Biochemist: The target is a DinB family protein from Undibacterium, possibly a single domain of it.

Target sequence: MSLKKHVQLMASYNQWMNEKLYLAASQLDEVALHLNRGAFFGSIYLTLNHIAVADTIWLKRLSANFLPDSGLPDSRQFRDIHRLDAPLFDNFQDLYDYRIEIDRILISIGDLVDEAMLLDSVHYHDLKGHPFSKNLFSLLMHLFNHQTHHRGQITTMLNQIQVDIGVTDLNALIPSN

Starting minibinder: GPEELAQEFKDAVMEADGDTSEAMAVFEKLKAALSSEDMRKLLQPKFNIADADVSGFPTDDQFFEYIMSQV

In silico complex, binder last:
Amino acid sequence: MSLKKHVQLMASYNQWMNEKLYLAASQLDEVALHLNRGAFFGSIYLTLNHIAVADTIWLKRLSANFLPDSGLPDSRQFRDIHRLDAPLFDNFQDLYDYRIEIDRILISIGDLVDEAMLLDSVHYHDLKGHPFSKNLFSLLMHLFNHQTHHRGQITTMLNQIQVDIGVTDLNALIPSN
Amino acid sequence: GPEELAQEFKDAVMEADGDTSEAMAVFEKLKAALSSEDMRKLLQPKFNIADADVSGFPTDDQFFEYIMSQV
């Protein structure tokens, strides 16, 4: 499997899982969404928000390092974020709409990248302005793995209130040879 | 005081992103000011840490790394 096909698989899995989680979360009232259930970020809503914050930070960094005419949003179109727990929106529906948007951008990144880009480095500054240089493929895998980690927290919280989102295995999306 | 340091630590964690040095510096101040048990209990509600995780790390450095791994 090429590195590009790996990114495309993970972007598709990420979108598929987020569609299921956000559909399930949309069935909950405001009390259920915001109740502190003891997850690291407390609630279902705050955990969903944190995932989107992390993705926004990474998309801003990645867009600054991609080709200027790539068709991806310009780095300036992504919000400046200074805290990992910053609220992005005042309500669930706006967060849901944004999740759909950034998952489409992640799919587009998978279609855009080639092996040379994926073997190359991304140069970025952290939230405090410190410089870093790290491999593009590894950073994309971090982005997808970070979402899977926190989605595991969300599926646990949903199961505790008898909400089942069905199949979650990456294997379900791996094509048969 | 200890509560102010705990809040400073939370702020440093939420502002950290790859460079943990500021969060670590504040954590070292907490370690100097408090016993391991008292420090972990003070930080527990700031990060919604389960009781099993408060006592489950052999060293305070492992407890720090756990917190940083959760963001």

Structural biologist: All the structures and effects we discuss come from computational predictions of the binding interface, and none is measured.

Biochemist: Does D17R+V71A leave the binder's predicted affinity intact?

Structural biologist: No, it drops sharply, and the starting design remains the incumbent. In that design, loop residue D17 forms a salt bridge with target R61. The terminal V71 rests against target F40, F41 and L84, while its backbone hydrogen-bonds to target H50 and H146. Arginine could repel R61 and alanine offers less nonpolar surface, but the mutant has no reliable pose, and I cannot separate the two effects.

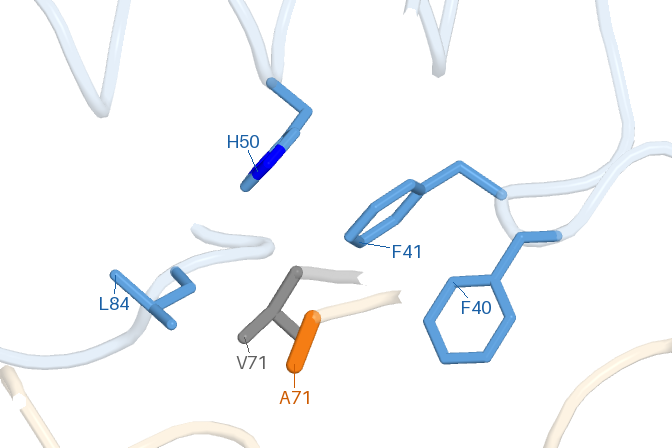
V71A is shown near target F40, F41, H50 and L84, with the mutant laid onto the earlier pose, the old side chain gray, the new one orange and target residues blue. Only one of the repeated predictions is pictured each time, with dashes for its possible hydrogen bonds; some don't hold up in repeat predictions, and the text doesn't count them.

Biochemist: If you tried M14F, what outcome for binding would you anticipate?

Structural biologist: A predicted decline, so the incumbent stays. M14, in the binder's first helix, lies against target F41, R83 and D85, with a backbone hydrogen bond to L84. Phenylalanine keeps that bond but trades R83 for target F40, and binder N48 loses touch with target G38. A rigid ring may fit here less comfortably than flexible methionine.

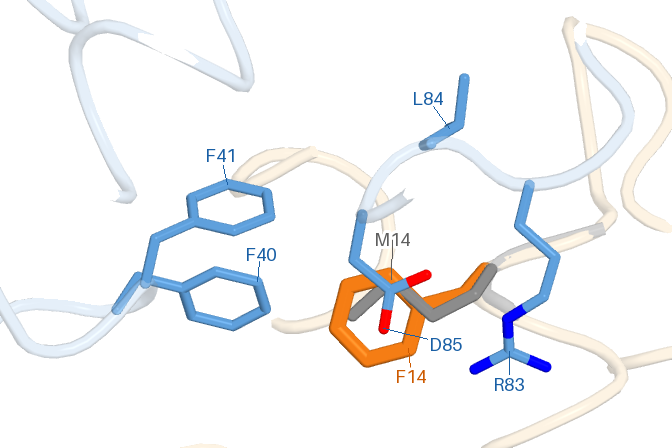
M14F is shown with target F40, F41, R83, L84 and D85.

Biochemist: What consequence does G18E have for binding?

Structural biologist: Predicted binding becomes stronger, and this mutant is the new incumbent. The binder's loop glycine only grazes target F132. Glutamate lies along target Y124, D126 and F132, hydrogen-bonds to Y124 and forms a salt bridge with K134. Engaging this strand surface apparently outweighs a lost backbone hydrogen bond from binder Q70 to target H150.

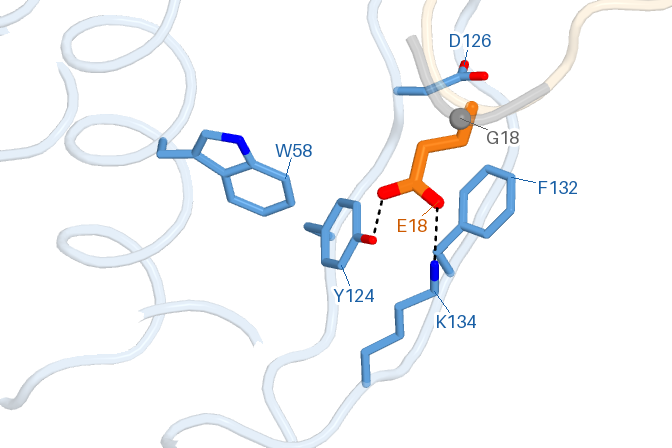
G18E is shown with target W58, Y124, D126, F132 and K134.

Biochemist: Suppose I claim that M14H+D17A+Q70F binds better than the incumbent. Agree or disagree?

Structural biologist: Disagree; it is predicted to bind far worse, and we drop it. No trustworthy pose emerges. Alanine cannot reproduce D17's salt bridge to target R61 or its hydrogen bond to the backbone of target L127. Histidine puts a polar ring beside target F41, and Q70F, in the fifth helix, alters a contact with target F40. Any of these could contribute.

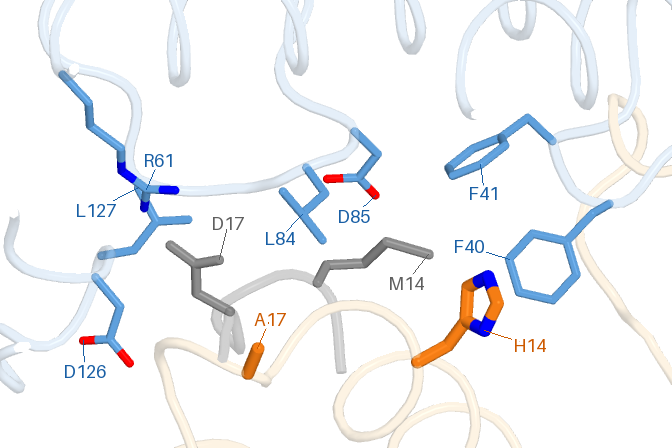
M14H and D17A are shown on the earlier design's pose, near target F40, F41, R61, L84, D126 and L127.

Biochemist: Now that the binder carries E18, does M14F leave affinity intact?

Structural biologist: No, predicted affinity drops again, and M14 stays. The ring makes the same exchange of target R83 for F40. This time binder E18 slips off target D126 and binder V71 off target F41. In both backgrounds, then, the ring seems to unsettle contacts elsewhere.

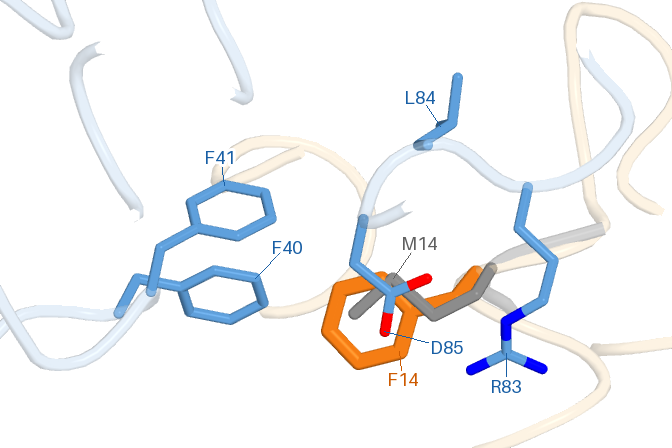
M14F is shown among target F40, F41, R83, L84 and D85.

Biochemist: What would you anticipate from E22N+V71R?

Structural biologist: A predicted improvement, and both mutations join the incumbent. In the second helix, E22N gives up a salt bridge to target K128 without a steady replacement. Binder R71 keeps valine's contact with target F40 and L84, presumably through its aliphatic stem, but leaves F41. Its backbone now bonds to target H146 and H150 instead of H50 and H146. These contacts don't readily explain the gain, and neither mutation can claim it alone.

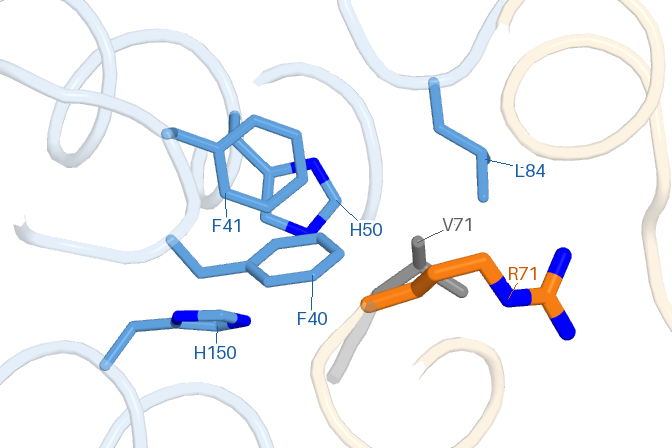
V71R is shown with target F40, F41, H50, L84 and H150.

Biochemist: How does E15R+A16E+I67T affect binding?

Structural biologist: It becomes stronger in the prediction, so all three carry forward. That is surprising, because E15, in the first helix, has salt bridges to target R83 and K128, whereas arginine puts a like charge beside R83. However, loop position 16 goes from brushing target L84 and L127 to lying against K128, so its new glutamate may take over as that lysine's partner. In the fifth helix, T67 touches target F40 as isoleucine does. The benefit belongs to the combination.

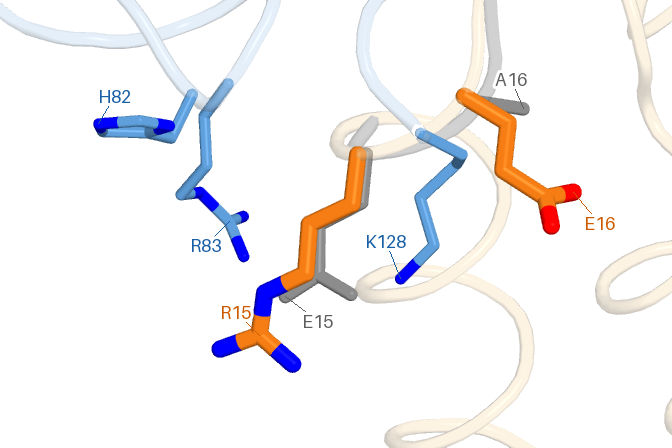
E15R and A16E are shown with target H82, R83 and K128.

Biochemist: My claim is that M68I makes a better binder than the incumbent. Do you agree?

Structural biologist: I agree, it is predicted to bind better, and it becomes the incumbent. Neither side chain at this fifth-helix position makes steady contact with the target. Elsewhere, binder D19 comes close to the like-charged target D126, and binder N48 loses a hydrogen bond to the backbone of target A39. Neither change explains the gain, which might come from packing within the binder.

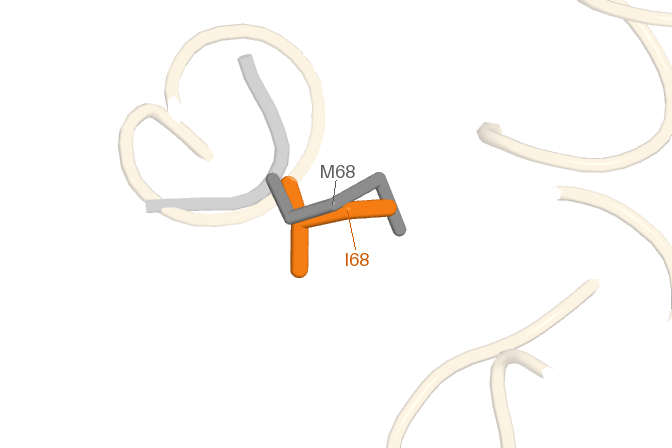
M68I is shown, with no target residue close enough to be drawn.

Biochemist: Is affinity intact after E16D+E18D?

Structural biologist: No, predicted affinity falls, and we keep both glutamates. In the incumbent, E16 forms a salt bridge with target K128, which the shorter aspartate hardly reaches. Binder D18 preserves the contacts of E18, including those with target Y124 and K134. That points toward lost reach at position 16, although the mutations are not separated, and binder N48 also loses its hydrogen bond to the backbone of target F40.

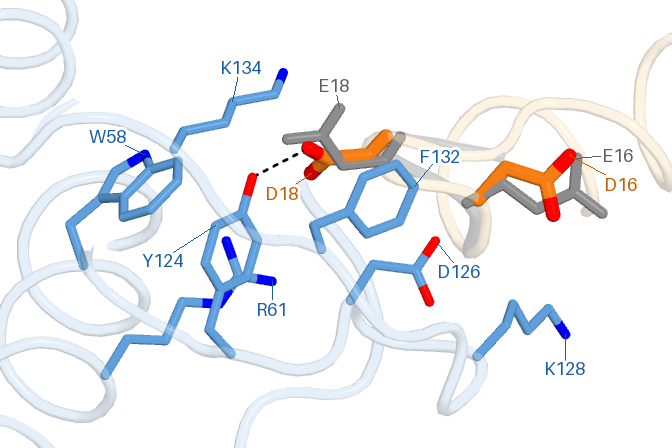
E18D and E16D are shown with target Y124, D126, K128, F132 and K134.

Biochemist: What outcome do you expect for D11G+V13I+E16A?

Structural biologist: A steep predicted decline, so none is kept. The mutant has no dependable pose. It removes the acids that pair binder D11 with target R83 and binder E16 with target K128, and glycine may also loosen the first helix. V13, in that same helix, only skims target L84. I cannot apportion the damage among them.

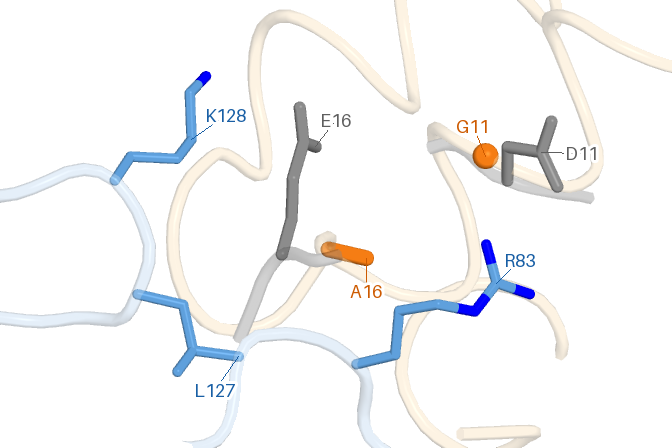
E16A and D11G are shown on the earlier design's pose, with target R83, L127 and K128.

Biochemist: What does E18R do to binding?

Structural biologist: Predicted binding becomes much weaker, and E18 stays. Arginine still touches target F132, but loses the contacts with Y124 and D126 and turns the salt bridge with K134 into a meeting of positive charges. Together with the gain from G18E, this suggests that the site rewards an acid, and that length alone is not enough.

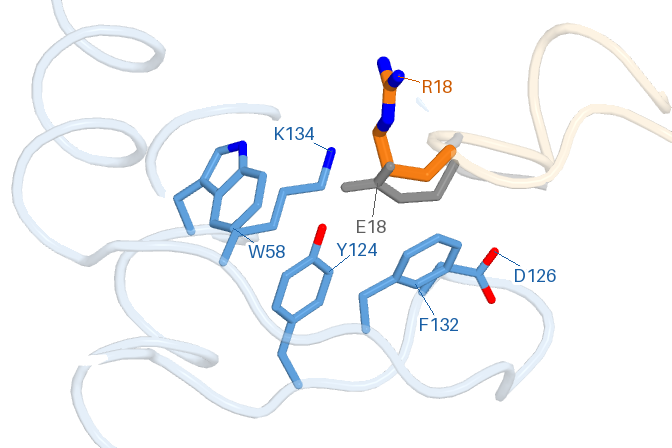
E18R is shown with target W58, Y124, D126, F132 and K134.

Biochemist: Agree or disagree: R15W+N48Y+Q70V binds better than the incumbent?

Structural biologist: Disagree; the prediction is far worse, and the incumbent stands. Binder W15 lies against target R83 without the charge conflict, and binder V70 keeps contact with target F40 while adding a backbone hydrogen bond to H149. But loop residue N48 normally hydrogen-bonds to target N36 and the F40 backbone, whereas tyrosine merely grazes target G38 and A39. Binder E16 also loses its salt bridge to target K128. These polar losses plausibly dominate, though no mutation is isolated.

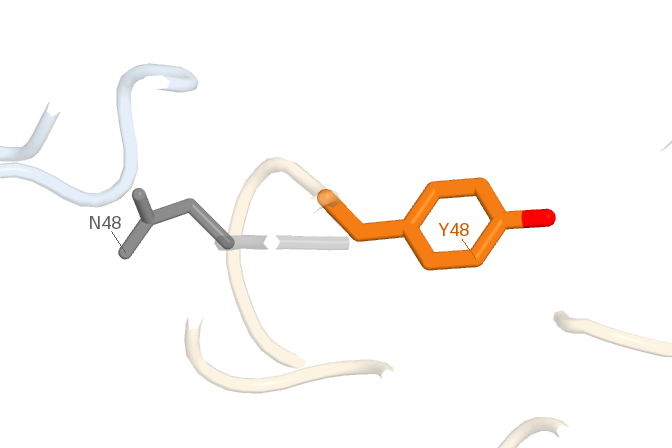
N48Y is shown with the old binder laid onto the new pose and no target residue near enough to be drawn.

Biochemist: Does D19V leave affinity intact?

Structural biologist: No, modelled affinity drops, so D19 stays. This loop aspartate forms a salt bridge with target K128 and a hydrogen bond with H130. Valine still touches H130 and keeps the backbone bond to target D126, but makes neither side-chain bond, and binder S21 loses its hydrogen bond to K128 too. Those interactions seem worth more than relief from the nearby negative charge of D126.

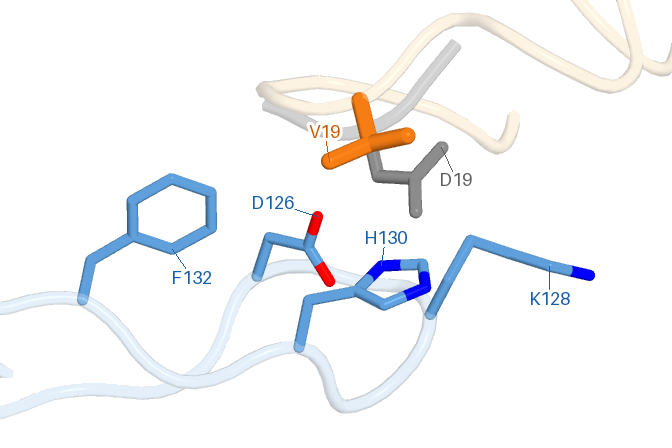
D19V is shown with target D126, K128, H130 and F132.

Biochemist: If you tried D17Q, what would you anticipate?

Structural biologist: A large predicted decline, so it is not adopted. Glutamine replaces the salt bridge to target R61 with a neutral hydrogen bond, and loses both the contact with target D126 and the bond to the L127 backbone. Next door, binder E18 loses its salt bridge to target K134. I infer that aspartate's charge and short reach help position the whole loop, which also fits the poor predictions for mutants containing D17R or D17A.

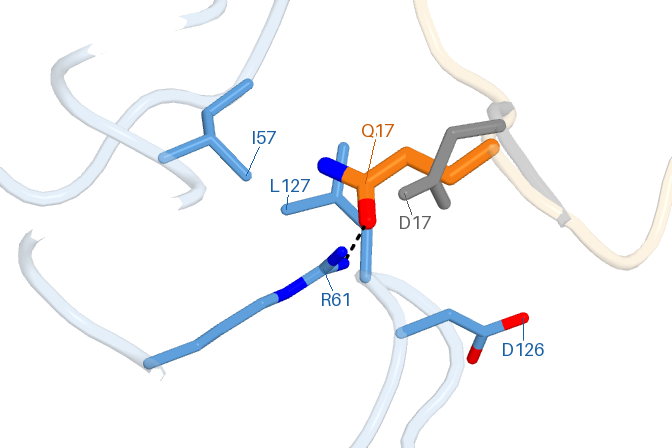
D17Q is shown with target I57, R61, D126 and L127.

Biochemist: What consequence does M24Q+M39L+R71V have?

Structural biologist: Binding is predicted to become much weaker, and the incumbent is unchanged. The contacts don't explain it. Binder V71 matches arginine's contacts with target F40 and L84 and its backbone bonds to H50, H146 and H150. Positions 24 and 39, in the second and third helices, have no steady target contact before or after. The binder's fold may suffer, but a contribution from R71V cannot be excluded.

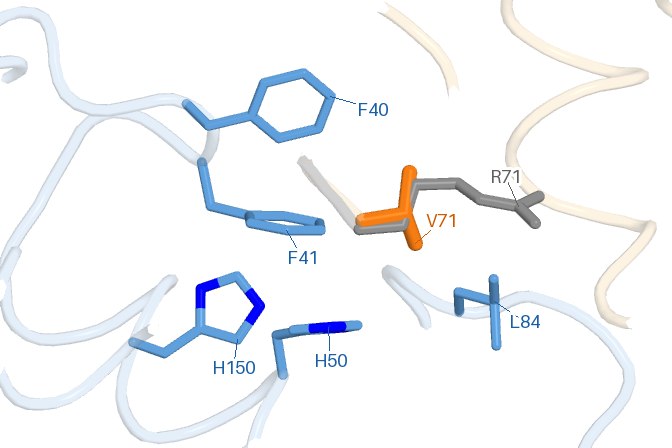
R71V is shown with target F40, F41, H50, L84 and H150.

Biochemist: I claim that E16M binds better than the incumbent. Agree or disagree?

Structural biologist: Disagree; it is predicted to bind far worse, and E16 stays. Methionine leaves target K128 for a nonpolar patch formed by target I57, I81, L84 and L127. That looks like a good chemical match, but the salt bridge to K128 disappears, as does the one from binder D17 to target R61. Reaching into the patch probably displaces the loop at too great a cost.

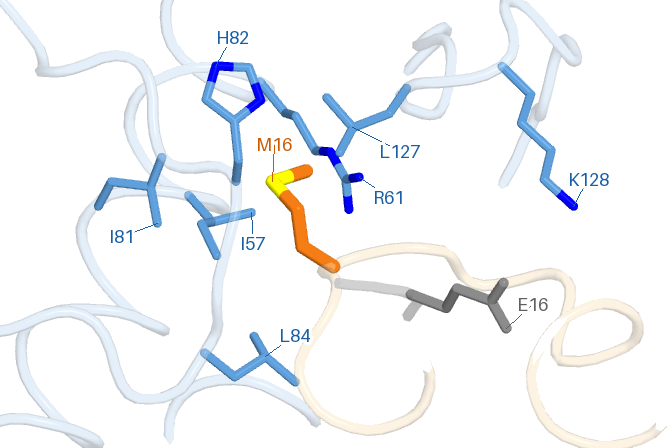
E16M is shown with target I57, R61, I81, L84, L127 and K128.

Biochemist: Which design comes out best overall?

Structural biologist: The one carrying E15R+A16E+G18E+E22N+I67T+M68I+V71R. It has a confidently modelled interface and is predicted to bind far better than the start.

Final sequence: GPEELAQEFKDAVMREDEDTSNAMAVFEKLKAALSSEDMRKLLQPKFNIADADVSGFPTDDQFFEYTISQR

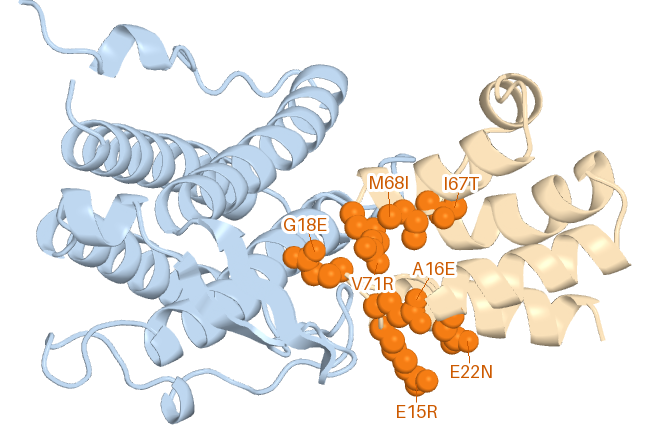
The whole final complex is shown with the target pale blue, the binder pale orange and the side chains that differ from the start as orange spheres.

Biochemist: So what does this target want from a binder?

Structural biologist: The predictions favor an acidic binder loop facing the target's basic residues: D17 for target R61, E18 for target K134 and Y124, and E16 and D19 for target K128, with D19 also bonding to target H130. They prefer flexible methionine to phenylalanine at binder position 14, beside target F40 and F41. Binder F47, Y66, Q70 and R71 also gather around target F40, and the terminal backbone meets target H50, H146 and H150.

With evidence only from combined mutations, they support keeping the binder's acidic D11 for target R83 and its small, polar N48 for target N36 and the F40 backbone. Isoleucine is favored over methionine at binder position 68, despite making no steady target contact. Above all, the predictions argue against neutralizing or reversing the loop's charges, or trading its salt bridges for hydrophobic contact.